Fitting a nanobody to a TetR repressor domain

A protein surface that mixes charged side chains with small hydrophobic patches poses an awkward problem: a binder has to cover the greasy parts without stranding the polar groups beside them. This largely helical site on a tetracycline repressor TetR C-terminal domain-containing protein is such a surface. All structures and outcomes here are computed, so they describe predicted binding and nothing measured.

The target: MARPRQQLLSPEIIADAAMRLVAKNGDFTIPGVAAALGVHPSSLYHHLPGGRLAIVHQMRQRLYSALDLGSSMDSSRPALDRLRQWMRAYRSATAQVPEAVTVLVGAQVEDRPTLEIYEALFVILRDAGVPREQRVAASAMIDAVVLGSAVDAGSPVPLWRIGAEDLPELRDVAATDDDERRNESGFELAVDAVVVAVASMSRPG

The starting nanobody: QVQLQESGGGLVQPGGSLRLSCAASGTTSTLNAAGWYRQAPGKERELVASIFLPDLALYAESVEGRFTISRDNVKNTLYLQMNSLKPEDTAMYYCRDRQSGSWGQGTQVTVSS

Backbone model:
Amino acid sequence: MARPRQQLLSPEIIADAAMRLVAKNGDFTIPGVAAALGVHPSSLYHHLPGGRLAIVHQMRQRLYSALDLGSSMDSSRPALDRLRQWMRAYRSATAQVPEAVTVLVGAQVEDRPTLEIYEALFVILRDAGVPREQRVAASAMIDAVVLGSAVDAGSPVPLWRIGAEDLPELRDVAATDDDERRNESGFELAVDAVVVAVASMSRPG
Amino acid sequence: QVQLQESGGGLVQPGGSLRLSCAASGTTSTLNAAGWYRQAPGKERELVASIFLPDLALYAESVEGRFTISRDNVKNTLYLQMNSLKPEDTAMYYCRDRQSGSWGQGTQVTVSS
């Protein structure tokens, strides 16, 4: 009879356990991760001395390290097409675990994969002709759209439950096919709107 | 646009098994972040099982140990192997590609004694 083998801990294994807890419960705790792995919490600190913040950084690496940003830096492509691709790629990576967004936004961005996502955006905004003074505000607008859509990907379906309330406009759309496609369709509309907005920042006429 | 087509549902006795399939088309992406959800009449759609991030799967507590999610990247198809089925597993089962946000049309599973 084969005896159980204790799995060696690593930052990746710890982050994967945390990610499962976040996907299930919307958050994680150090004791919860330790319990999930069958180890003492001191074992986690040995591998990730920064504790919770270090785990959050590893979770970002898991979400974003495979994201290919090469086309975002390709100056032969129109900047606004690169913006559409950037928004879709970043949203798709984040929406892998919608529940993670609230955990991630609570921590300062320090990990290289996430910093490179933002660097690519600022390159695109520069190439689109957005004045330097407006680039941070533009990035905040775009980030809100992407992260908001990613969070909404985890929303209940149907989103609205209407009882006896006299809410005729909402009742007309609730639990319809359009409601079911709300997240996907809404994101694509938002991409179109962002592109128009960025184009209008770059130059009069 | 990603299009998802579920199949494999049906009527089965308690304790039986079914294998659901979800074929993805119209995309260059794989089903790397995808899952199975279910909705019983009058209830919210709930997660049953998902594959997210390479080699990471999550199961609802009610199905853990009985259901297995898997993916065939060559066929671009997500599977749900459902064993030891119970009447409370009766629901419409939906596939979702979480990266695109697309849903399938659903396949009915009915577990009836």
């Amino acid at each position: 009879m084969a005896r159980p083998r204790q799995q060696l801990l690593s930052p990746e294994i710890i982050a994967d356990a945390a990610m499962r807890l976040v996907a299930k419960n919307g958050d994680f705790t150090i004791p919860g991760v330790a319990a999930a792995l069958g180890v003492h919490p001191s074992s986690l600190y040995h591998h990730l001395p920064g504790g919770r913040l270090a785990i959050v950084h590893q979770m970002r690496q898991r979400l974003y390290s495979a994201l290919d940003l090469g086309s975002s830096m390709d100056s032969s492509r129109p900047a606004l097409d690169r913006l559409r691709q950037w928004m879709r790629a970043y949203r798709s990576a984040t929406a892998q675990v919608p529940e993670a967004v609230t955990v991630l936004v609570g921590a300062q961005v320090e990990d290289r994969p996430t910093l490179e996502i933002y660097e690519a955006l600022f390159v695109i905004l520069r190439d689109a002709g957005v004045p330097r003074e407006q680039r941070v505000a533009a990035s905040a607008m775009i980030d809100a759209v992407v992260l908001g859509s990613a969070v909404d990907a985890g929303s209940p379906v149907p989103l609205w439950r209407i009882g006896a309330e006299d809410l005729p406009e909402l009742r007309d759309v609730a639990a319809t096919d359009d409601d079911e496609r709300r997240n996907e369709s809404g994101f694509e509309l938002a991409v179109d709107a962002v592109v128009v907005a960025v184009a209008s920042m770059s130059r009069p006429g | 646009q990603v299009q998802l087509q579920e199949s494999g549902g049906g009527l089965v006795q308690p304790g039986g098994s079914l294998r659901l399939s979800c074929a993805a088309s119209g995309t260059t992406s794989t089903l790397n972040a995808a899952g199975w959800y279910r909705q019983a009449p009058g209830k919210e759609r709930e997660l049953v099982a998902s594959i997210f991030l390479p080699d990471l799967a999550l199961y609802a507590e009610s199905v853990e140990g009985r259901f297995t999610i898997s993916r065939d990247n060559v066929k671009n198809t997500l599977y749900l192997q459902m064993n030891s089925l119970k009447p409370e597993d009766t629901a419409m089962y939906y596939c979702r590609d979480r990266q695109s946000g697309s849903w399938g049309q659903g396949t009915q599973v009915t577990v009836s004694s």

Numbering runs sequentially along each chain, without an antibody scheme. The nanobody's CDR2 loop begins against the target's Asp16 to Lys24 stretch and near its Arg62, while CDR3 lies by target Ser92 and Gln96. Each candidate is built on the running best, initially this design, and compared with it. Substitutions are always in the binder.

The first candidate changes glutamine 99 to serine in CDR3. The glutamine rests on target Ser92 and makes a backbone hydrogen bond with it. The substitution is predicted to be neutral and is not kept. Serine still touches Ser92, with its backbone bond now going to target Arg91, suggesting that a long side chain is unnecessary here.

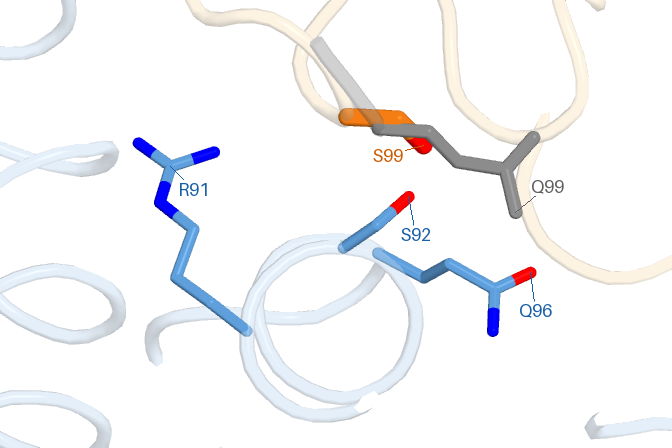
Glutamine 99 to serine beside target Arg91, Ser92 and Gln96, with the old side chain in gray, the new one in orange and target residues in blue. Each close-up shows one of several predicted models, with close polar atoms joined by dashes; the discussion ignores those that don't recur across predictions.

Next come phenylalanine 52 to lysine, leucine 53 to alanine and tyrosine 59 to histidine, all in CDR2. Phe52 lies against target Met19, Arg20, Ala23 and Val97, Leu53 meets Met19, Arg62 and Leu63, and Tyr59 has no consistent partner. The modelled interface deteriorates sharply, leaving no reliable placement for the nanobody. Stripping hydrophobic cover from this patch while adding a charge is a plausible cause.

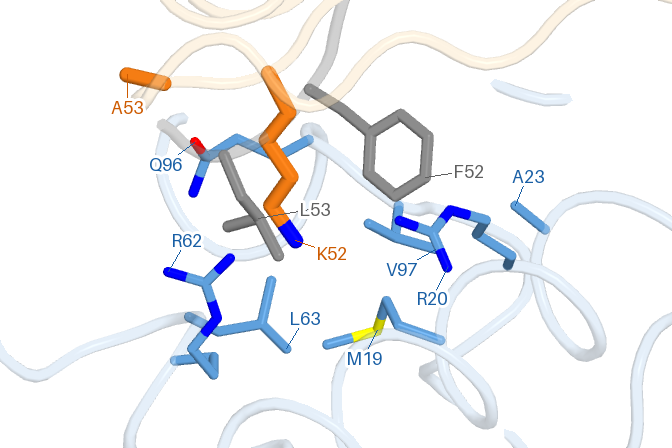
Leucine 53 to alanine and phenylalanine 52 to lysine, near target Met19, Arg62, Leu63 and Val97.

Another candidate combines leucine 56 to glutamate, arginine 96 to glutamine and arginine 98 to tyrosine. Leu56 touches target Asp16 and Arg20. Arg96 hydrogen bonds to the backbone of target Ala153, close to the like-charged Arg91. Arg98 bonds to the target's Gln96 backbone, touches its Pro98 and pairs with its Glu99. Predicted binding weakens greatly, with no dependable pose. Lost arginine bonds or an acid beside Asp16 could each be responsible.

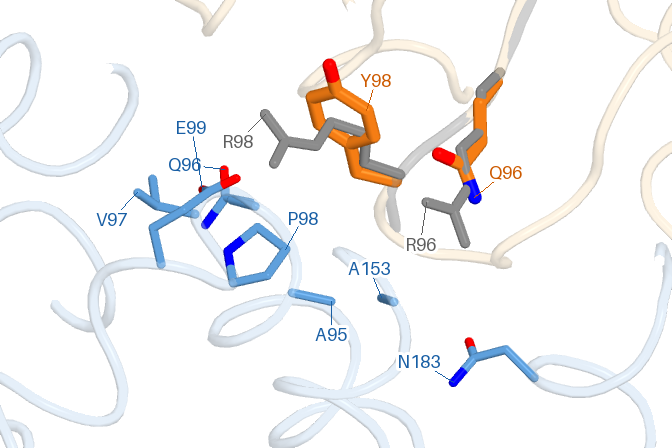
Arginine 98 to tyrosine and arginine 96 to glutamine, near target Gln96, Glu99 and Ala153.

Leucine 58 to tyrosine alters a CDR2 residue resting on target Ala23 and Lys24. The modelled interface holds level, and leucine stays. Tyrosine touches the same residues, so there appears to be room for a ring but little reward for it.

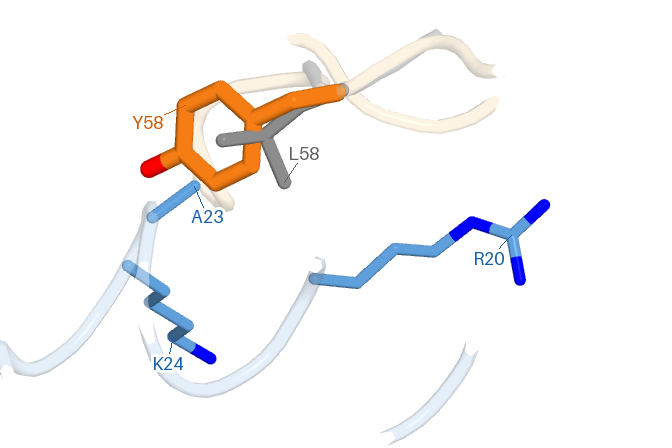
Leucine 58 to tyrosine beside target Arg20, Ala23 and Lys24.

Arginine 96 to phenylalanine is paired with glutamine 99 to histidine, replacing the residues that bond to target Ala153 and Ser92. The pair is predicted to be neutral and is set aside. The nanobody shifts: Phe96 settles on target Gly154 and Pro156, His99 finds no lasting partner, and framework Arg45 loses its hold on target Val157 and Glu180. New packing seems to offset the lost polar contacts.

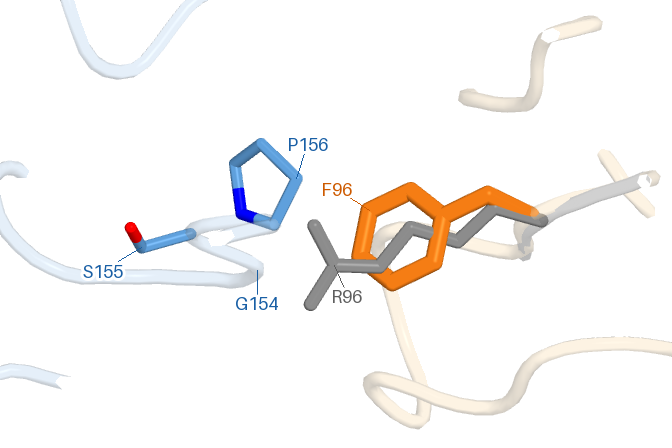
Arginine 96 to phenylalanine beside target Gly154, Ser155 and Pro156.

The next candidate carries proline 54 to phenylalanine, leucine 56 to alanine and glutamine 99 to methionine. Pro54 makes a backbone hydrogen bond with target Arg62, Leu56 touches Asp16 and Arg20, and Gln99 sits on Ser92. The combination is predicted to be strongly deleterious, and no convincing complex forms in the model. With no contacts to inspect, the cause remains open.

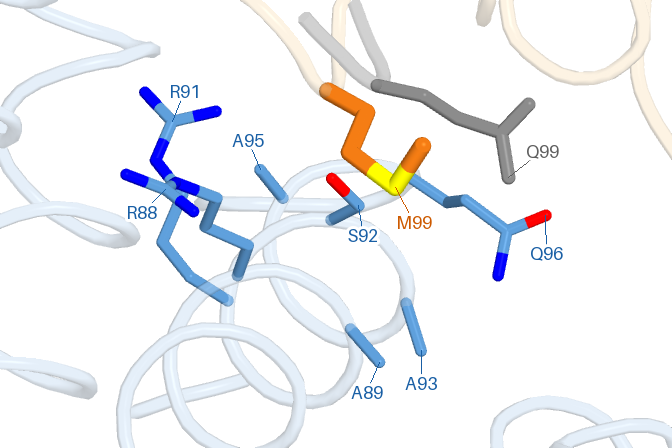
Glutamine 99 to methionine among target Arg91, Ser92 and Gln96.

Serine 100 to threonine adds a methyl group to a CDR3 residue that only grazes target Arg91, Ser92 and Glu184. It is predicted to strengthen binding, and this candidate becomes the running best. Threonine itself still makes only glancing contact, but binder Trp103 now meets target Glu180, and binder Arg96 no longer sits close to Arg91. The branched side chain may help indirectly by settling the loop.

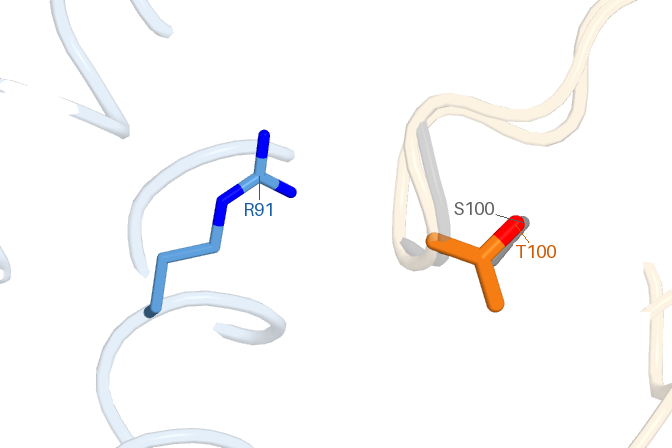
Serine 100 to threonine beside target Arg91.

Arginine 98 to proline comes with glycine 101 to tyrosine. The arginine forms a salt bridge with target Glu99, while the glycine brushes Arg91 and Glu184. Modelled binding falls steeply, and the pose becomes uncertain. Besides removing a charge, the pair restricts the backbone at both positions, which may distort CDR3.

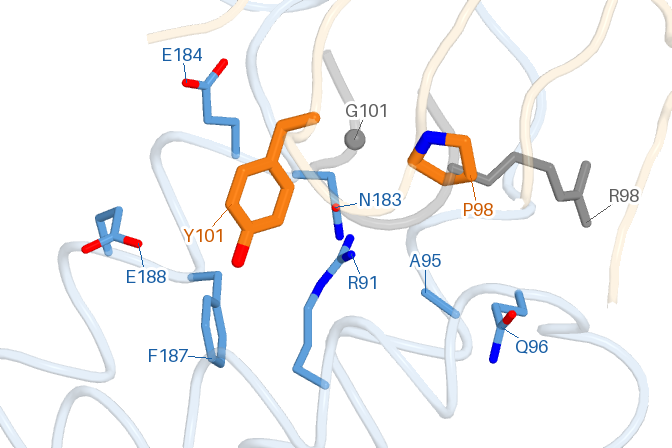
Arginine 98 to proline and glycine 101 to tyrosine, near target Arg91, Gln96 and Glu184.

The following candidate makes alanine 57 to threonine and arginine 98 to lysine. Ala57 skims target Arg20, and Arg98 pairs with target Glu99. The modelled interface improves, and both substitutions enter the running best. Lys98 trades the salt bridge for a hydrogen bond to the target's Gln96 backbone, and binder Leu53 gains a backbone bond with that same glutamine. Thr57 still only skims Arg20. A better grip around Gln96 may explain the gain, though neither substitution is tested alone.

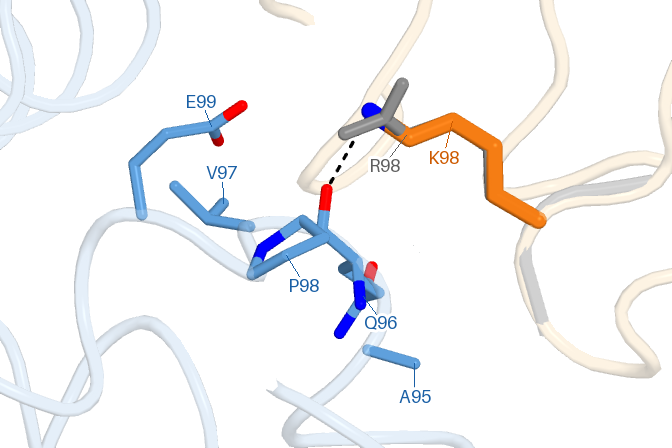
Arginine 98 to lysine beside target Gln96, Pro98 and Glu99.

Aspartate 55 to tryptophan, leucine 56 to tryptophan and leucine 58 to isoleucine arrive together. Asp55 has no regular partner, Leu56 touches target Asp16, and Leu58 rests on Ala23 and Lys24. The set is predicted to weaken binding severely. The tryptophans reach target Arg62, Met19 and Arg20, but Ile58 hardly makes contact, Leu53 leaves Met19 and Arg62, and Phe52 leaves Val97. The added bulk probably displaces useful packing.

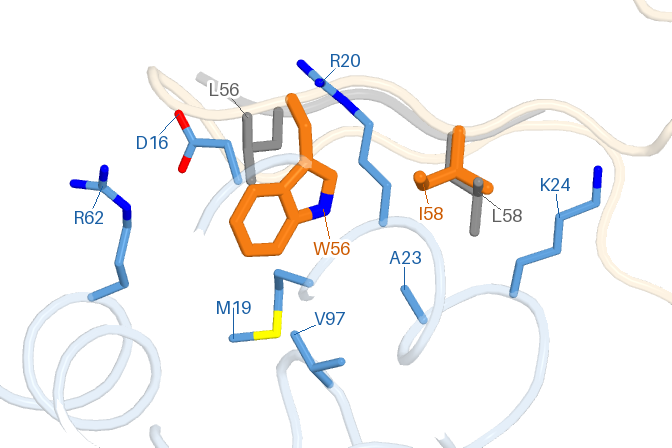
Leucine 56 to tryptophan and leucine 58 to isoleucine, near target Asp16, Met19, Arg20 and Ala23.

Leucine 56 to tyrosine, leucine 58 to phenylalanine and arginine 96 to asparagine replace the residues touching target Asp16, the Ala23 and Lys24 pair, and the Ala153 backbone, respectively. The predicted effect is highly deleterious, with no trustworthy pose. Since a ring at 58 was tolerated earlier, suspicion leans toward the other changes or the combination.

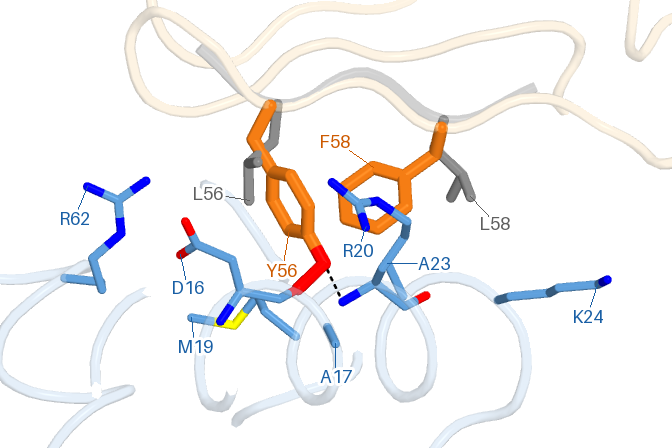
Leucine 56 to tyrosine and leucine 58 to phenylalanine, near target Asp16, Arg20, Ala23 and Lys24.

Now phenylalanine 52 to leucine joins leucine 53 to aspartate. In the running best, Phe52 touches target Val97, while Leu53 covers Met19, Arg62 and Leu63 and makes backbone bonds with Arg62 and Gln96. The modelled interface deteriorates badly. Leu52 moves onto target Gln96, Asp53 retains only the backbone bond with Arg62, and binder Leu58 lifts off Ala23 and Lys24. Uncovering the hydrophobic Met19 and Leu63 is the likely cost.

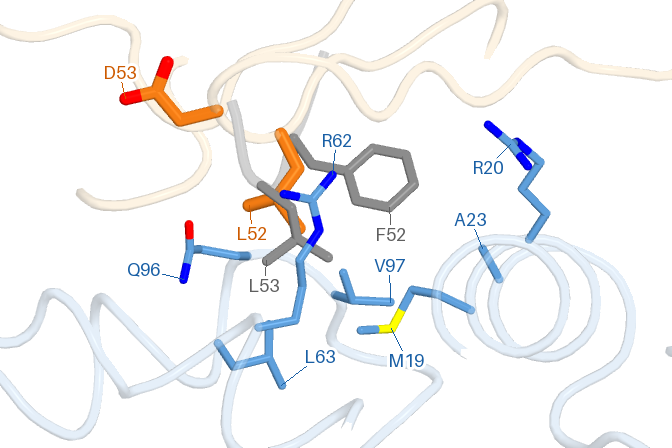
Leucine 53 to aspartate and phenylalanine 52 to leucine, near target Met19, Arg62, Leu63 and Gln96.

The next candidate repeats phenylalanine 52 to leucine and leucine 53 to aspartate, at the residues covering target Val97 and the Met19 patch, and adds proline 54 to tryptophan. The proline by now has no stable contact. This set is predicted to be beneficial and becomes the running best. Trp54 covers target Met19, Arg62 and Leu63 and hydrogen bonds to Asp16. Asp53 bonds to target Gln96, and Leu52 touches Gln96 and Val97. Only the tryptophan separates this candidate from the previous one, so it accounts for the rescue, apparently by taking over the old job of Leu53.

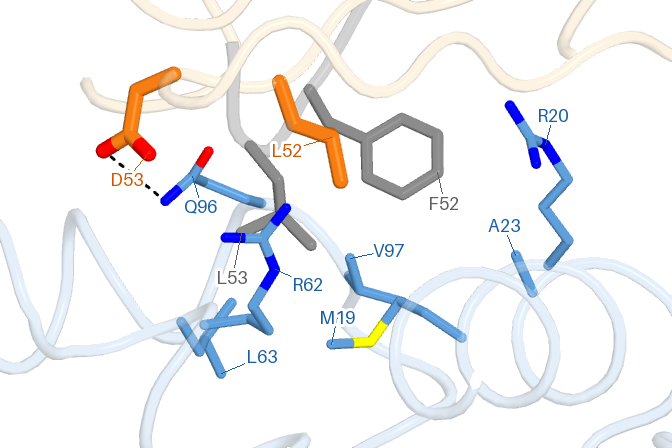
Leucine 53 to aspartate and phenylalanine 52 to leucine, among target Met19, Leu63, Gln96 and Val97.

Threonine 57 to glutamate places an acid where the binder makes a backbone hydrogen bond with target Arg20. Predicted binding is about unchanged, and threonine remains. Glutamate only brushes the arginine, a reminder that neighbouring opposite charges need not form a salt bridge.

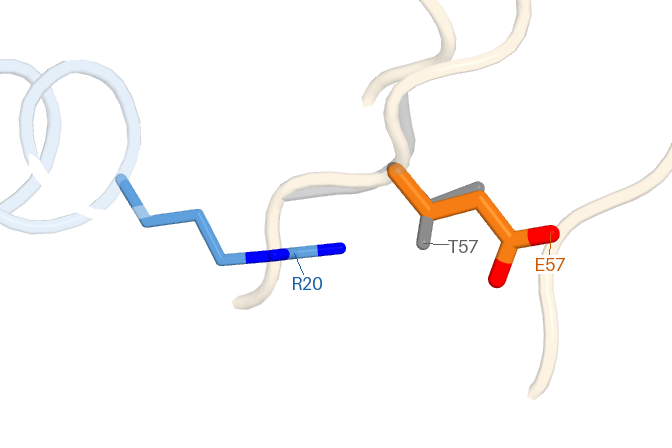
Threonine 57 to glutamate beside target Arg20.

Aspartate 53 to isoleucine replaces a residue that lies against target Gln96 and bonds to it through both backbone and side chain. The change is predicted to be neutral and is not adopted. Isoleucine keeps the packing and backbone bond, and binder Glu64 gains a salt bridge with target Lys24. The carboxylate therefore looks dispensable.

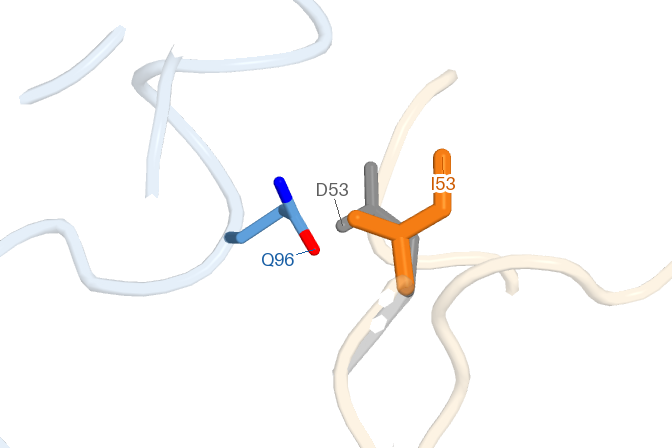
Aspartate 53 to isoleucine beside target Gln96.

Tryptophan 54 to isoleucine is combined with leucine 58 to threonine. Trp54 spans target Asp16, Met19, Arg62 and Leu63, while Leu58 now rests on Arg20 and Ala23. The pair is predicted to weaken binding greatly. Ile54 reaches only Arg62, and Thr58 touches Lys24 instead. Exposing Met19 and Leu63 again probably hurts, although the threonine may share the blame.

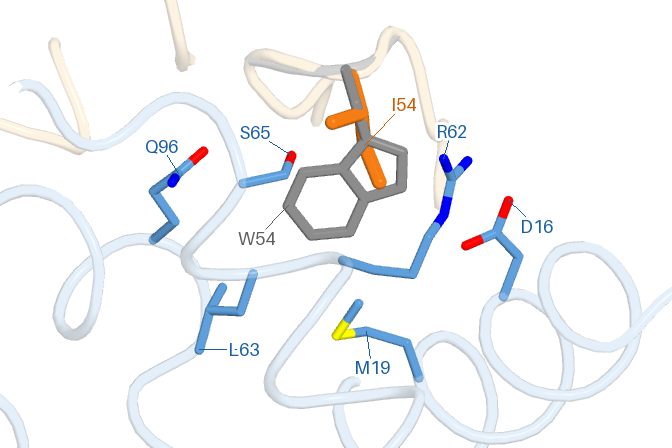
Tryptophan 54 to isoleucine, near target Asp16, Met19, Arg62 and Leu63.

Aspartate 53 to isoleucine returns alongside tryptophan 54 to threonine and glutamine 99 to isoleucine, altering the contacts with target Gln96, the Met19 patch and Ser92. The modelled interface deteriorates by a wide margin. Thr54 touches only target Arg62, Ile99 stays on Ser92 without the backbone bond, and the nanobody shifts, pulling its Arg45 off target Val157. Ile53 was neutral alone, so the missing tryptophan is the leading suspect, with Ile99 a possible contributor.

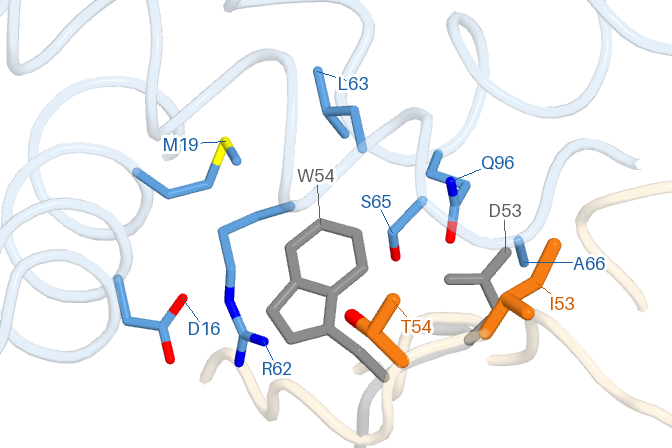
Tryptophan 54 to threonine and aspartate 53 to isoleucine, near target Met19, Arg62, Leu63 and Gln96.

The best design overall is the candidate that introduced Trp54. It carries Leu52, Asp53, Trp54, Thr57, Lys98 and Thr100, has a confidently modelled interface, and is predicted to bind far better than the start.

Its sequence: QVQLQESGGGLVQPGGSLRLSCAASGTTSTLNAAGWYRQAPGKERELVASILDWDLTLYAESVEGRFTISRDNVKNTLYLQMNSLKPEDTAMYYCRDKQTGSWGQGTQVTVSS

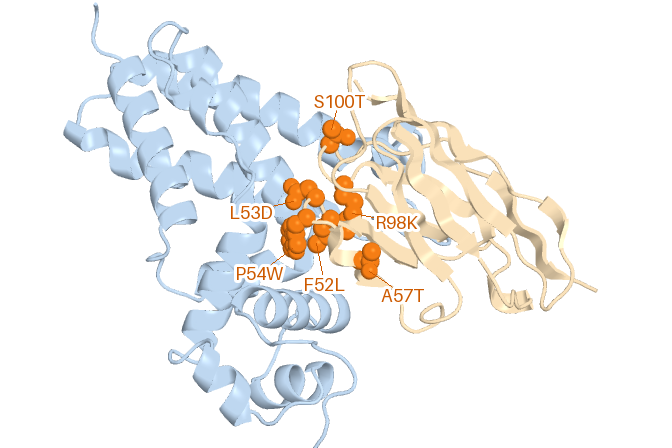
The final complex, with the target in pale blue, the binder in pale orange and side chains that differ from the start as orange spheres.

Above all, the predictions favor hydrophobic cover for target Met19 and Leu63. Leucine at binder position 53 can supply it, but the best design uses tryptophan at 54, which also offers a hydrogen bond to target Asp16. With that ring present, position 53 accepts aspartate or isoleucine against target Gln96. Position 52 suits a hydrophobic side chain by target Val97, and leucines at 56 and 58 line the helix bearing Arg20, with tyrosine tolerated at 58.

In CDR3, the predictions favor threonine at 100 and a positive hydrogen bond donor at 98, where lysine reaches the target's Gln96 backbone. Binder Arg96, Gln99 and Ser102 bond to target Ala153, Ser92 and Glu184, though 96 and 99 allow some variation. From the framework, Arg45 holds target Val157 and Glu180, and Glu61 pairs with target Lys24.

They argue against uncovering the Met19 patch, shrinking Trp54, crowding positions 55 and 56 with large rings, or putting proline and bulk into CDR3. These cautions come from combined substitutions, so they are firmer about the combinations than about any one residue.